# Mutating a minibinder against a DUF6950 protein

The target is a DUF6950 domain-containing protein from Brevundimonas.

Target sequence: MARETIRREAAVRACMARFNGKELRYGVADCVRLVGHSMHKLGVGAPLLKGVRYRSELGAAKALKGLGFADLAEAVDALGFVRIGAAMAWPGDIIAGPSREDGPFRLALSVAHEYGAVRTLAFGPTPDGRVICGVGKPDLSHPDVIAWRVAHG

Starting minibinder: MKRSDFGVRVNTTYKTPEQTQERIAKLLAEDPDAEVEYHTRPTADGIERFAYVYPGKSFFEDDQ

Predicted structure:
Amino acid sequence: MARETIRREAAVRACMARFNGKELRYGVADCVRLVGHSMHKLGVGAPLLKGVRYRSELGAAKALKGLGFADLAEAVDALGFVRIGAAMAWPGDIIAGPSREDGPFRLALSVAHEYGAVRTLAFGPTPDGRVICGVGKPDLSHPDVIAWRVAHG
Amino acid sequence: MKRSDFGVRVNTTYKTPEQTQERIAKLLAEDPDAEVEYHTRPTADGIERFAYVYPGKSFFEDDQ
């Protein structure tokens, strides 16, 4: 309990330090890199899109198509993590929900900031039109929400 | 349409035709073989409009 909680809080702090306040840049600072950083700090997982590089919206769409994924949830499933109820999330776990921004990802990934994913660290649109990574309250009741336990299988 | 799962989706509901064309042209400049589809979706507040831009075929897709 305490040791796992410390690891997960440290992973969330690392994601915050790297991504909080950053503007979306596909292939540099995006939801794929965000959840990849959580997995890295938790010492589990593999590159979410098998390490395929992209630097644009169309590049990201090509990466999904080339790997045969309809969305990022299929990519997370391919890593072998177990789906959980979003209310069961631990800090550092992966949450998917409908994207609010334009782009190649119908589902956007985020990192649970705390137990139960009451808040998540996610890229999202701001009133000025930019897409910025920040901590917010997700709509966990949305039927398209998916969560995974980031842990060894 | 399943194909819409793979493309770049652009919400064009509140864009003028000129703004829409400018956004699409930037994507097509990156991939001139890309295909564009236009869709609408009814909502409680009216009709949402979307442009989907799908990557074209590539003879040099990533090797793995």
């Amino acid at each position: 309990m305490a040791r796992e909680t410390i690891r997960r809080e440290a992973a969330v702090r690392a994601c915050m330090a790297r991504f909080n306040g950053k503007e979306l840049r596909y292939g540099v600072a995006d939801c794929v890199r965000l959840v990849g950083h959580s997995m890295h700090k938790l010492g589990v997982g593999a590159p979410l899109l098998k390490g395929v590089r992209y630097r644009s919206e169309l590049g990201a769409a090509k990466a999904l198509k080339g790997l045969g994924f309809a969305d990022l949830a299929e990519a997370v499933d391919a890593l072998g993590f177990v789906r959980i109820g979003a209310a069961m999330a631990w800090p550092g776990d992966i949450i998917a929900g409908p994207s609010r921004e334009d782009g190649p990802f119908r589902l956007a990934l985020s990192v649970a900031h705390e137990y139960g994913a009451v808040r998540t660290l996610a890229f999202g649109p701001t009133p000025d039109g930019r897409v910025i990574c920040g901590v917010g309250k997700p709509d966990l009741s949305h039927p398209d929400v998916i969560a995974w336990r980031v842990a060894h299988g | 349409m399943k194909r819409s799962d793979f493309g770049v989706r652009v919400n064009t509901t509140y864009k003028t035709p000129e703004q829409t064309q400018e956004r699409i042209a930037k994507l097509l400049a990156e991939d001139p073989d890309a295909e564009v589809e236009y869709h609408t979706r009814p909502t409680a507040d009216g009709i949402e409009r979307f442009a989907y831009v799908y990557p074209g075929k590539s003879f040099f897709e990533d090797d793995q």

All structures and binding effects described here are computed, and none has been measured.

## E61A

Scoring E61A against the target places its predicted binding level with that of the parent, the best design so far. Neither glutamate nor alanine at this binder loop position makes steady contact with the target. Nearby, the binder's Phe59 picks up packing on the target's Leu58 and a backbone hydrogen bond to Lys62, with no net benefit. The starting design remains the parent.

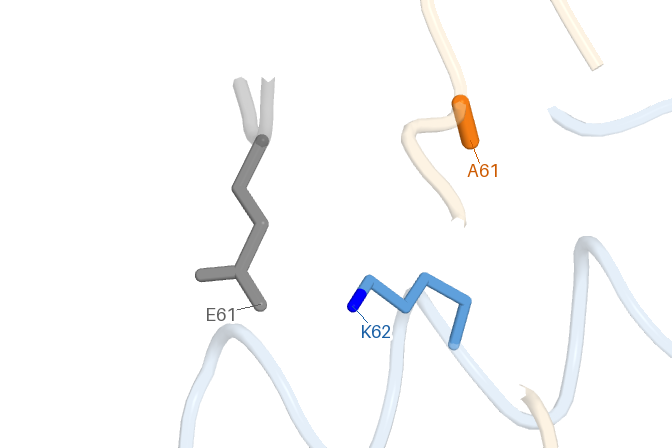
E61A and the target's Lys62, with the old binder laid onto the new pose, the old side chain in gray, the new one in orange and target residues in blue. Here and below, any dashes link polar atoms that lie close in one sampled model; some don't hold up in repeat predictions, and the text doesn't count them.

## E30R

The E30R variant is judged against the parent, and its predicted binding is far worse. Glu30, in the binder's helix, hydrogen bonds to the target's Ser56 and packs on Leu58. With arginine there, no reliable bound arrangement emerges. A longer, positively charged side chain may fit this spot poorly, and the mutation is dropped.

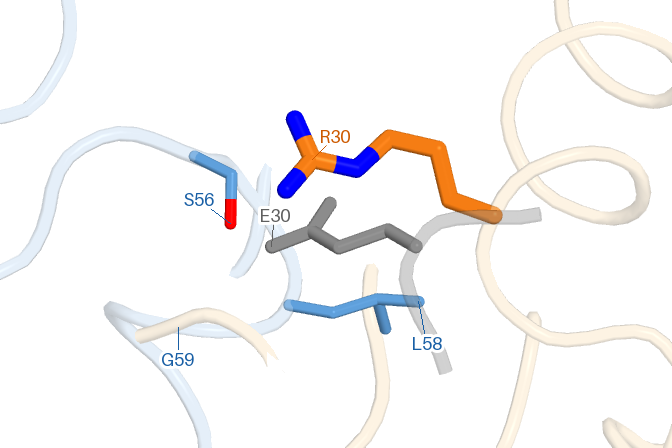
E30R with the target's Ser56, Leu58 and Gly59.

## E30L

Predicted affinity for the E30L variant goes down sharply. Leucine cannot make the glutamate's hydrogen bond to the target's Ser56, and here it does not pack on Leu58 either. It is left without any steady contact, and the binder shifts on the target. This parent seems to accommodate the swap poorly, so it keeps Glu30.

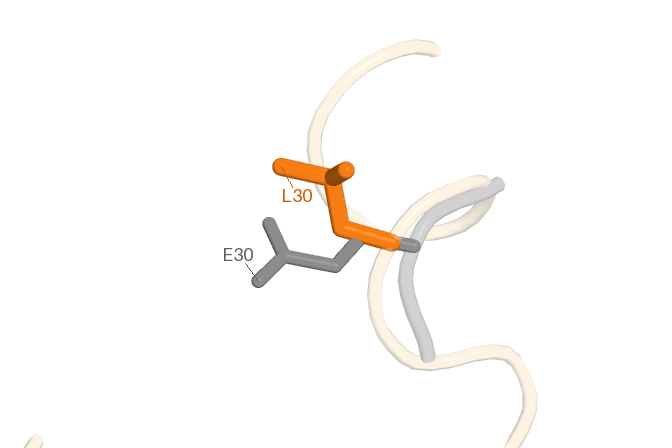
E30L, with the old binder laid onto the new pose and no target residue close enough to draw.

## L27M/E61A

The L27M/E61A variant probably binds the target better, according to the prediction. Met27, in the binder's helix, packs on the target's Glu57 and Leu58 just as leucine did, while Ala61 has no steady contact. The binder's Val8 gains packing on the target's Pro104.

Since E61A alone made little difference, L27M is the likelier contributor, although it is not tested by itself. Flexible, unbranched methionine may let the surfaces settle together more comfortably. Both mutations go into the new parent.

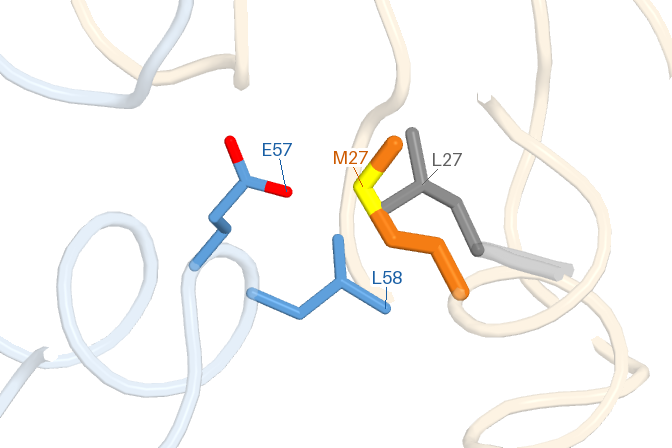
L27M with the target's Glu57 and Leu58.

## K57D

When you put K57D into the binder, predicted affinity falls. This loop position makes no steady target contact as either lysine or aspartate, but elsewhere the binder's Val10 loses its packing on the target's Asp102. The contacts don't show how a charge reversal here would cause that. The parent keeps Lys57.

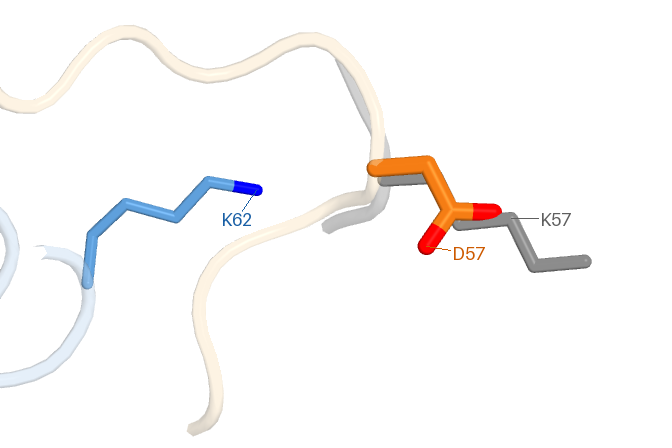
K57D with the target's Lys62.

## F60H

Scoring puts F60H above the parent in predicted binding. The binder's Phe60 had no steady target contact, and histidine only brushes the target's Lys62. Next door, the binder's Ala61 begins to pack on the target's Ala63. The benefit may be indirect, with a more polar residue letting this loop lie differently against the target's helix. F60H is carried forward.

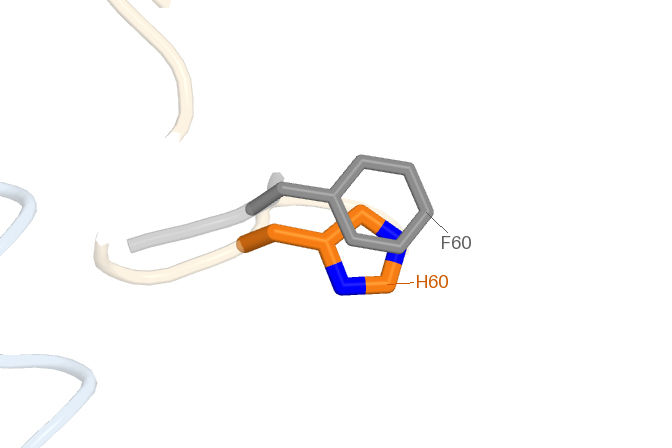
F60H, with no target residue close enough to draw.

## V53F

Set against the parent, V53F is predicted to bind far worse. Val53, on the binder's third strand, packs on the target's Leu58, whereas the bigger phenylalanine only grazes it. The binder shifts: its Ser4 and Gly7 lose their backbone hydrogen bonds to the target's Arg106, and its Met1 leaves the target's Ala70.

New contacts from the binder's Phe6, Gly7 and Met27 to the target's Lys62, Lys65 and Glu57, respectively, do not compensate. The ring is probably too bulky for this space, and Val53 stays.

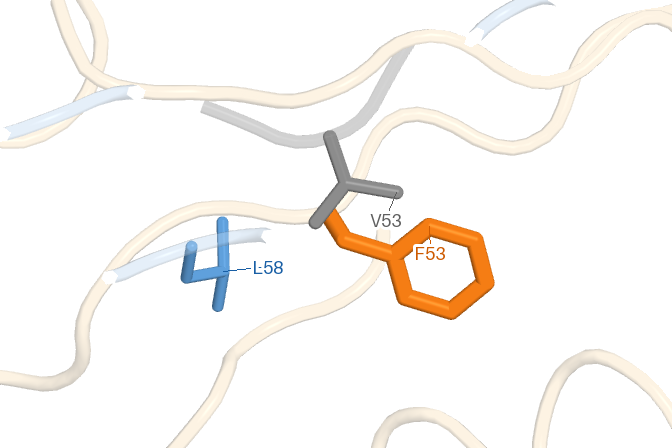
V53F with the target's Leu58.

## M27Q

Predicted affinity for the M27Q variant stays about the same. In the current parent, Met27 packs on the target's Leu58. Glutamine keeps that contact and adds a hydrogen bond to the target's Glu57. The two side chains are similar in reach and flexibility, and the new bond may only repay the cost of taking an amide out of water. The parent retains methionine.

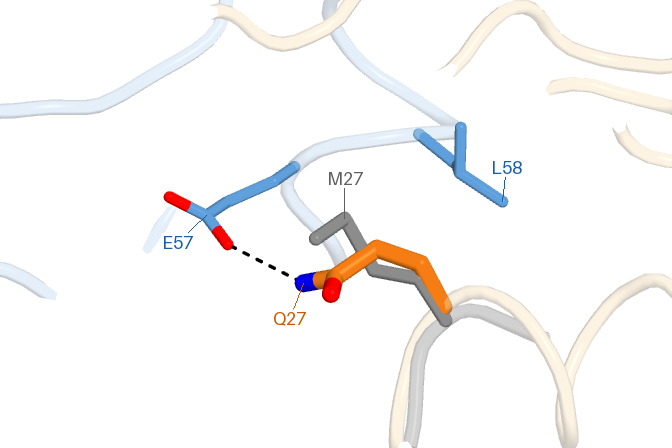
M27Q with the target's Glu57 and Leu58.

## V10N

The V10N variant is expected to bind the target much worse. Val10 sits on the binder's first strand and packs on the target's Asp102, and with asparagine the binder finds no convincing placement. Valine's branched side chain favors strand geometry far more than asparagine does, so the swap may cost both the packing and the shape of the strand. It is not kept.

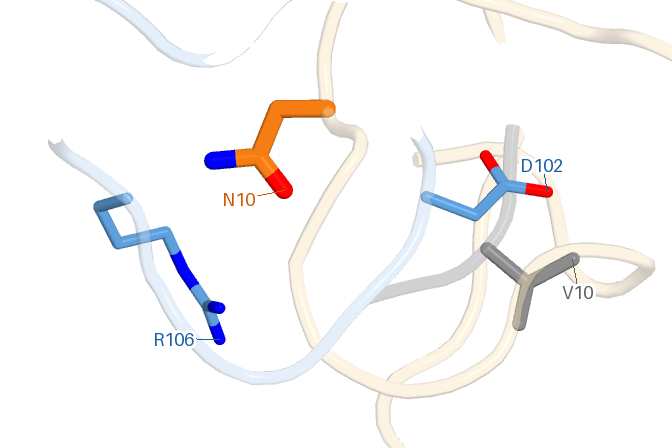
V10N laid onto the parent's pose, with the target's Asp102 and Arg106.

## H60E

Put H60E into the binder, and modelled affinity holds. Like histidine, glutamate makes only glancing contact with the target's Lys62, and no salt bridge forms despite the opposite charges. That two such different polar residues perform alike suggests the earlier gain at this position came from removing phenylalanine. His60 stays in the parent.

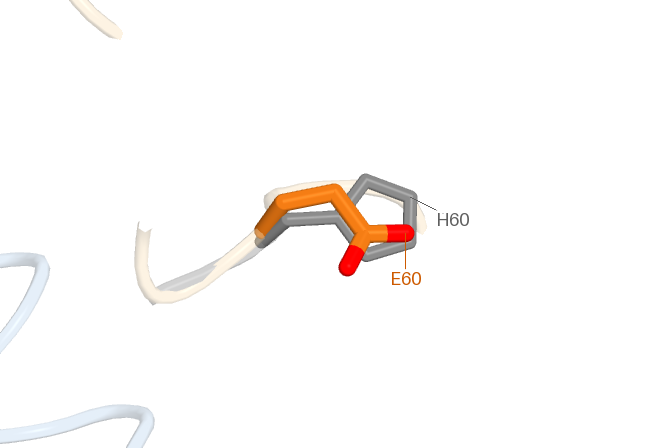
H60E, with no target residue near enough to be shown.

## R9Y/D62I

Scoring places R9Y/D62I far below the parent in predicted binding. The binder's Arg9 made a backbone-to-backbone hydrogen bond with the target's Gly103 and packed on Arg106, despite their like charges. In the binder's tail, Asp62 packed on and formed a salt bridge with the target's Arg53.

The variant sits differently. Tyr9 now packs on the target's Met16 and His113 and has a backbone hydrogen bond to Asn20, while Ile62 packs on the target's Gly21 and pairs with its backbone. The binder's Met1, Ser4 and Gly7 lose their contacts too. Either mutation could be responsible, and neither is kept.

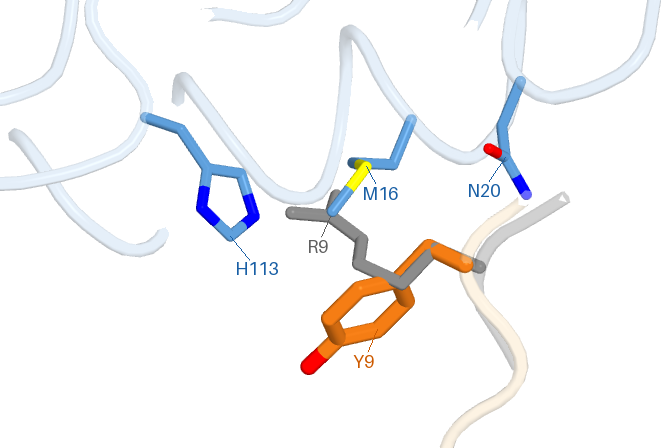
R9Y with the target's Met16, Asn20 and His113, the old binder laid onto the new pose.

## D31I

Compared with the parent, the D31I variant is judged a far weaker binder in the prediction. Asp31, in the loop after the binder's helix, only skims the target's Leu58, and isoleucine packs on it properly. Meanwhile, the binder's Asp62 loses its packing on the target's Arg53.

These contacts don't account for so large a drop. Aspartate often stabilizes the turn at the end of a helix, a job that isoleucine may do poorly here. Asp31 stays.

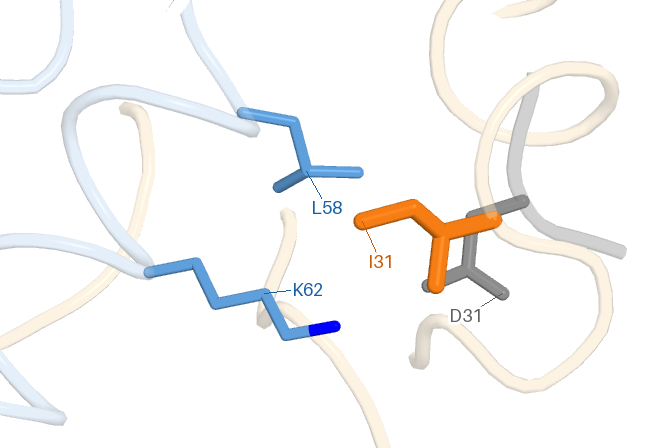
D31I with the target's Leu58 and Lys62.

## G7Y/V10A

Predicted affinity for G7Y/V10A drops steeply. In the parent, Gly7 makes a backbone hydrogen bond to the target's Arg106 and Val10 packs on the target's Asp102, but the variant has no dependable bound position. Tyrosine adds bulk where the binder's loop runs close to the target, and alanine trims a packing side chain. Their effects cannot be separated, and both are discarded.

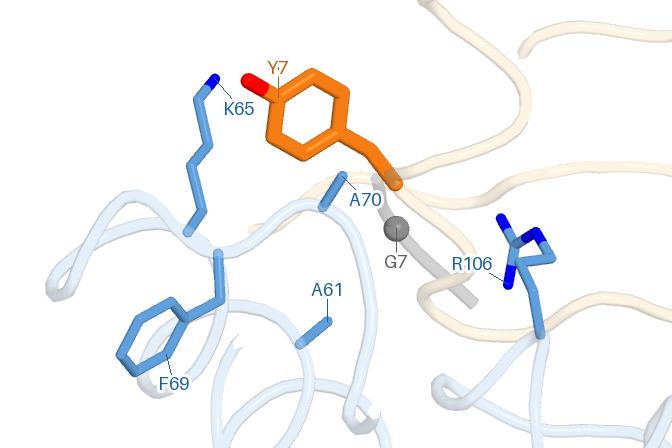
G7Y laid onto the parent's pose, with the target's Ala61, Lys65, Phe69, Ala70 and Arg106.

## V53R

By the prediction, the V53R variant probably binds far worse. The binder's Val53 packs on the target's Leu58, and replacing it with long, charged arginine leaves no credible docked structure. Together with the phenylalanine result, this suggests a snug spot suited to a compact nonpolar side chain. The parent is unchanged.

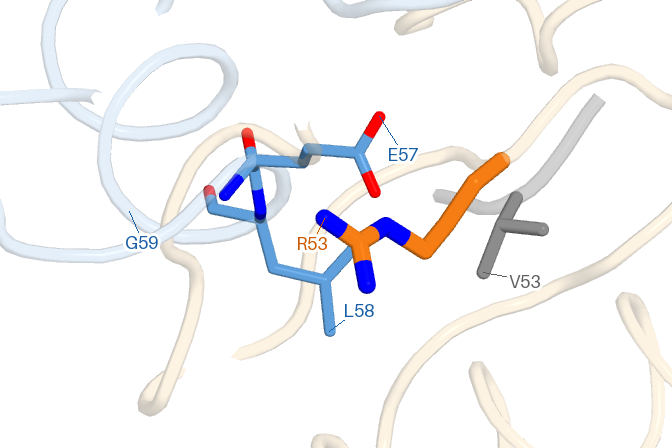
V53R laid onto the parent's pose, with the target's Glu57, Leu58 and Gly59.

## R23K/Y52Q

With R23K/Y52Q in the binder, computed affinity falls. Arg23, in the binder's helix, forms salt bridges with both Glu57 and Asp102 of the target. Lysine keeps only the one to Glu57, although the binder's Lys15 now pairs with Asp102. On the binder's third strand, tyrosine and glutamine at position 52 both just graze the target's Arg106.

Arginine's broad guanidinium group may be better at spanning two acids, but Y52Q could also contribute to the decline. Neither mutation is carried forward.

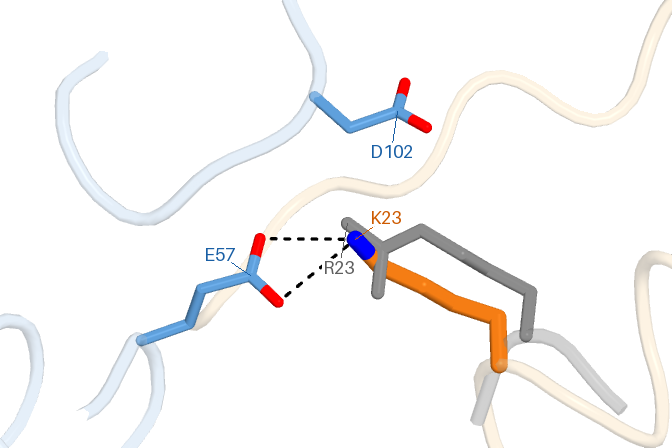
R23K with the target's Glu57 and Asp102.

## V8Y

Scoring against the target leaves V8Y well below the parent, with much weaker binding predicted. Val8, on the binder's first strand, nestles between the target's helix at Glu57 and Leu58 and its loop at Gly103 and Pro104. With tyrosine, the complex cannot be modelled with confidence. So enclosed a position likely has no room for an aromatic ring, and valine stays.

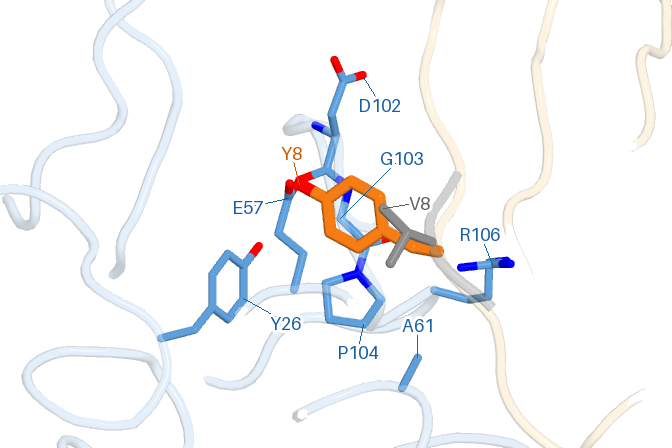
V8Y laid onto the parent's pose, with target residues including Glu57, Ala61, Gly103 and Pro104.

## R23E

The R23E variant is weighed against the parent, and its predicted binding comes out far worse. The binder's Arg23 bridges the target's Glu57 and Asp102, and with glutamate no trustworthy binding arrangement is found. The likely reason is that a negative charge gives up both salt bridges and repels the two acids. Arg23 is retained.

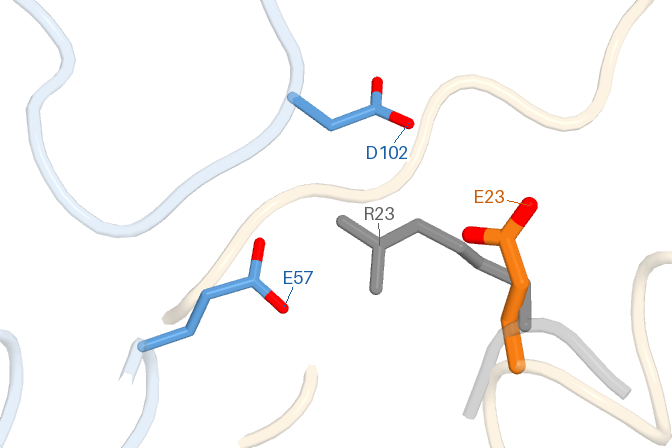
R23E laid onto the parent's pose, with the target's Glu57 and Asp102.

## E30L

Predicted affinity goes up when E30L is made in the current parent. Glu30 hydrogen bonded to the target's Ser56 and packed on Leu58, while leucine only lightly touches Ser56. The gains appear elsewhere: the binder's Met27 packs on the target's Glu57 again, and its Gln64 hydrogen bonds to the target's Arg55.

This same mutation fared far worse in the starting design, which lacked L27M, F60H and E61A. Its effect evidently depends on that background, though the contacts don't reveal which difference matters. E30L joins the parent.

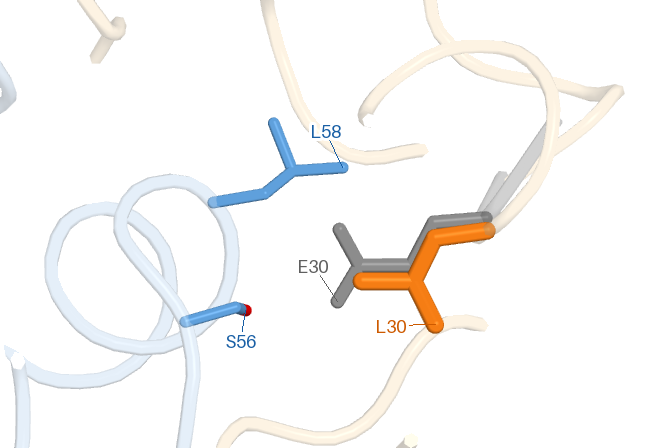
E30L with the target's Ser56 and Leu58.

## V10W

The V10W variant is expected to bind the target far less well. Tryptophan replaces the binder valine that packs on the target's Asp102, and no well-defined complex results. Its large ring probably crowds the target's loop. Asparagine also fared badly here, so both size and chemistry seem to matter, and Val10 stays.

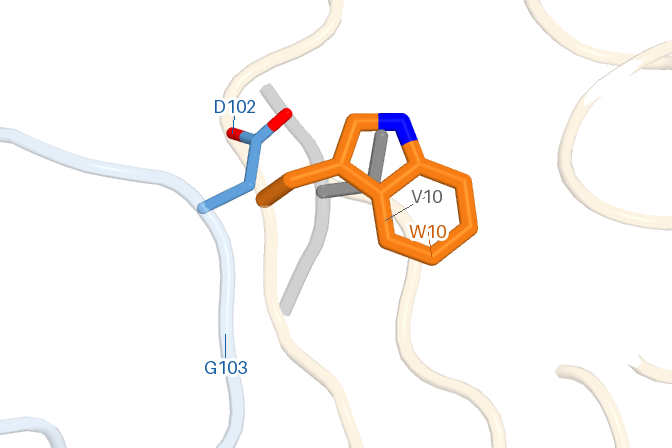
V10W laid onto the parent's pose, with the target's Asp102 and Gly103.

## The final design and what the target wants

The best design overall is L27M/E30L/F60H/E61A. It is predicted to bind far better than the starting design, and its interface is modelled with confidence.

Final sequence: MKRSDFGVRVNTTYKTPEQTQERIAKMLALDPDAEVEYHTRPTADGIERFAYVYPGKSFHADDQ

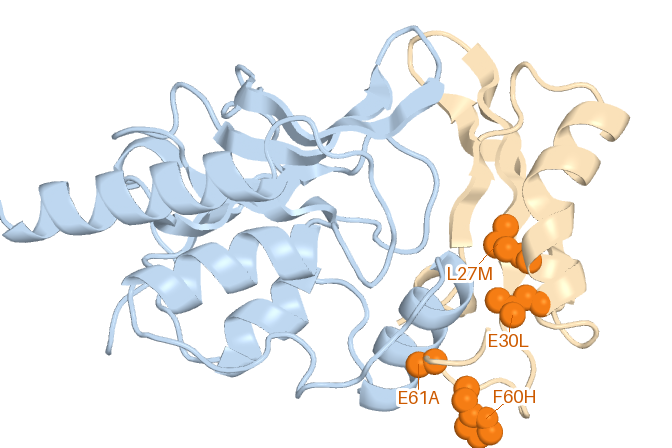
The whole final complex, with the target in pale blue, the binder in pale orange and the side chains that differ from the start as orange spheres.

The predictions favor a binder whose first strand lies closely along the target's loop from Asp102 to Arg106. Backbone hydrogen bonds link the binder's Ser4 and Gly7 to Arg106, Arg9 to Gly103, and Asn11 to Asp102. Compact valines suit binder positions 8 and 10, where large rings are disfavored, as is asparagine at 10. Gly7, Arg9 and Asp62 were changed only in double mutants, so keeping them is prudent, though their individual importance is unresolved.

The target's Glu57 and Asp102 appear to want a positive partner at binder position 23, preferably an arginine that reaches both, and not another acid. The target's Leu58 is the hub for packing, surrounded by the binder's Val8, Met27, Asp31, Val53, Pro55 and Phe59. Here the predictions favor fit over added bulk: valine over phenylalanine or arginine at 53, flexible methionine or glutamine at 27, and aspartate over isoleucine at 31.

At the edges, the binder's tail runs along the target's Arg53, Arg55 and the helix around Lys62. The predictions prefer a polar residue at binder position 60, accept alanine at 61 and favor lysine over aspartate at 57. At position 30, arginine is disfavored in the starting design, and leucine is favored only with the other three mutations in place.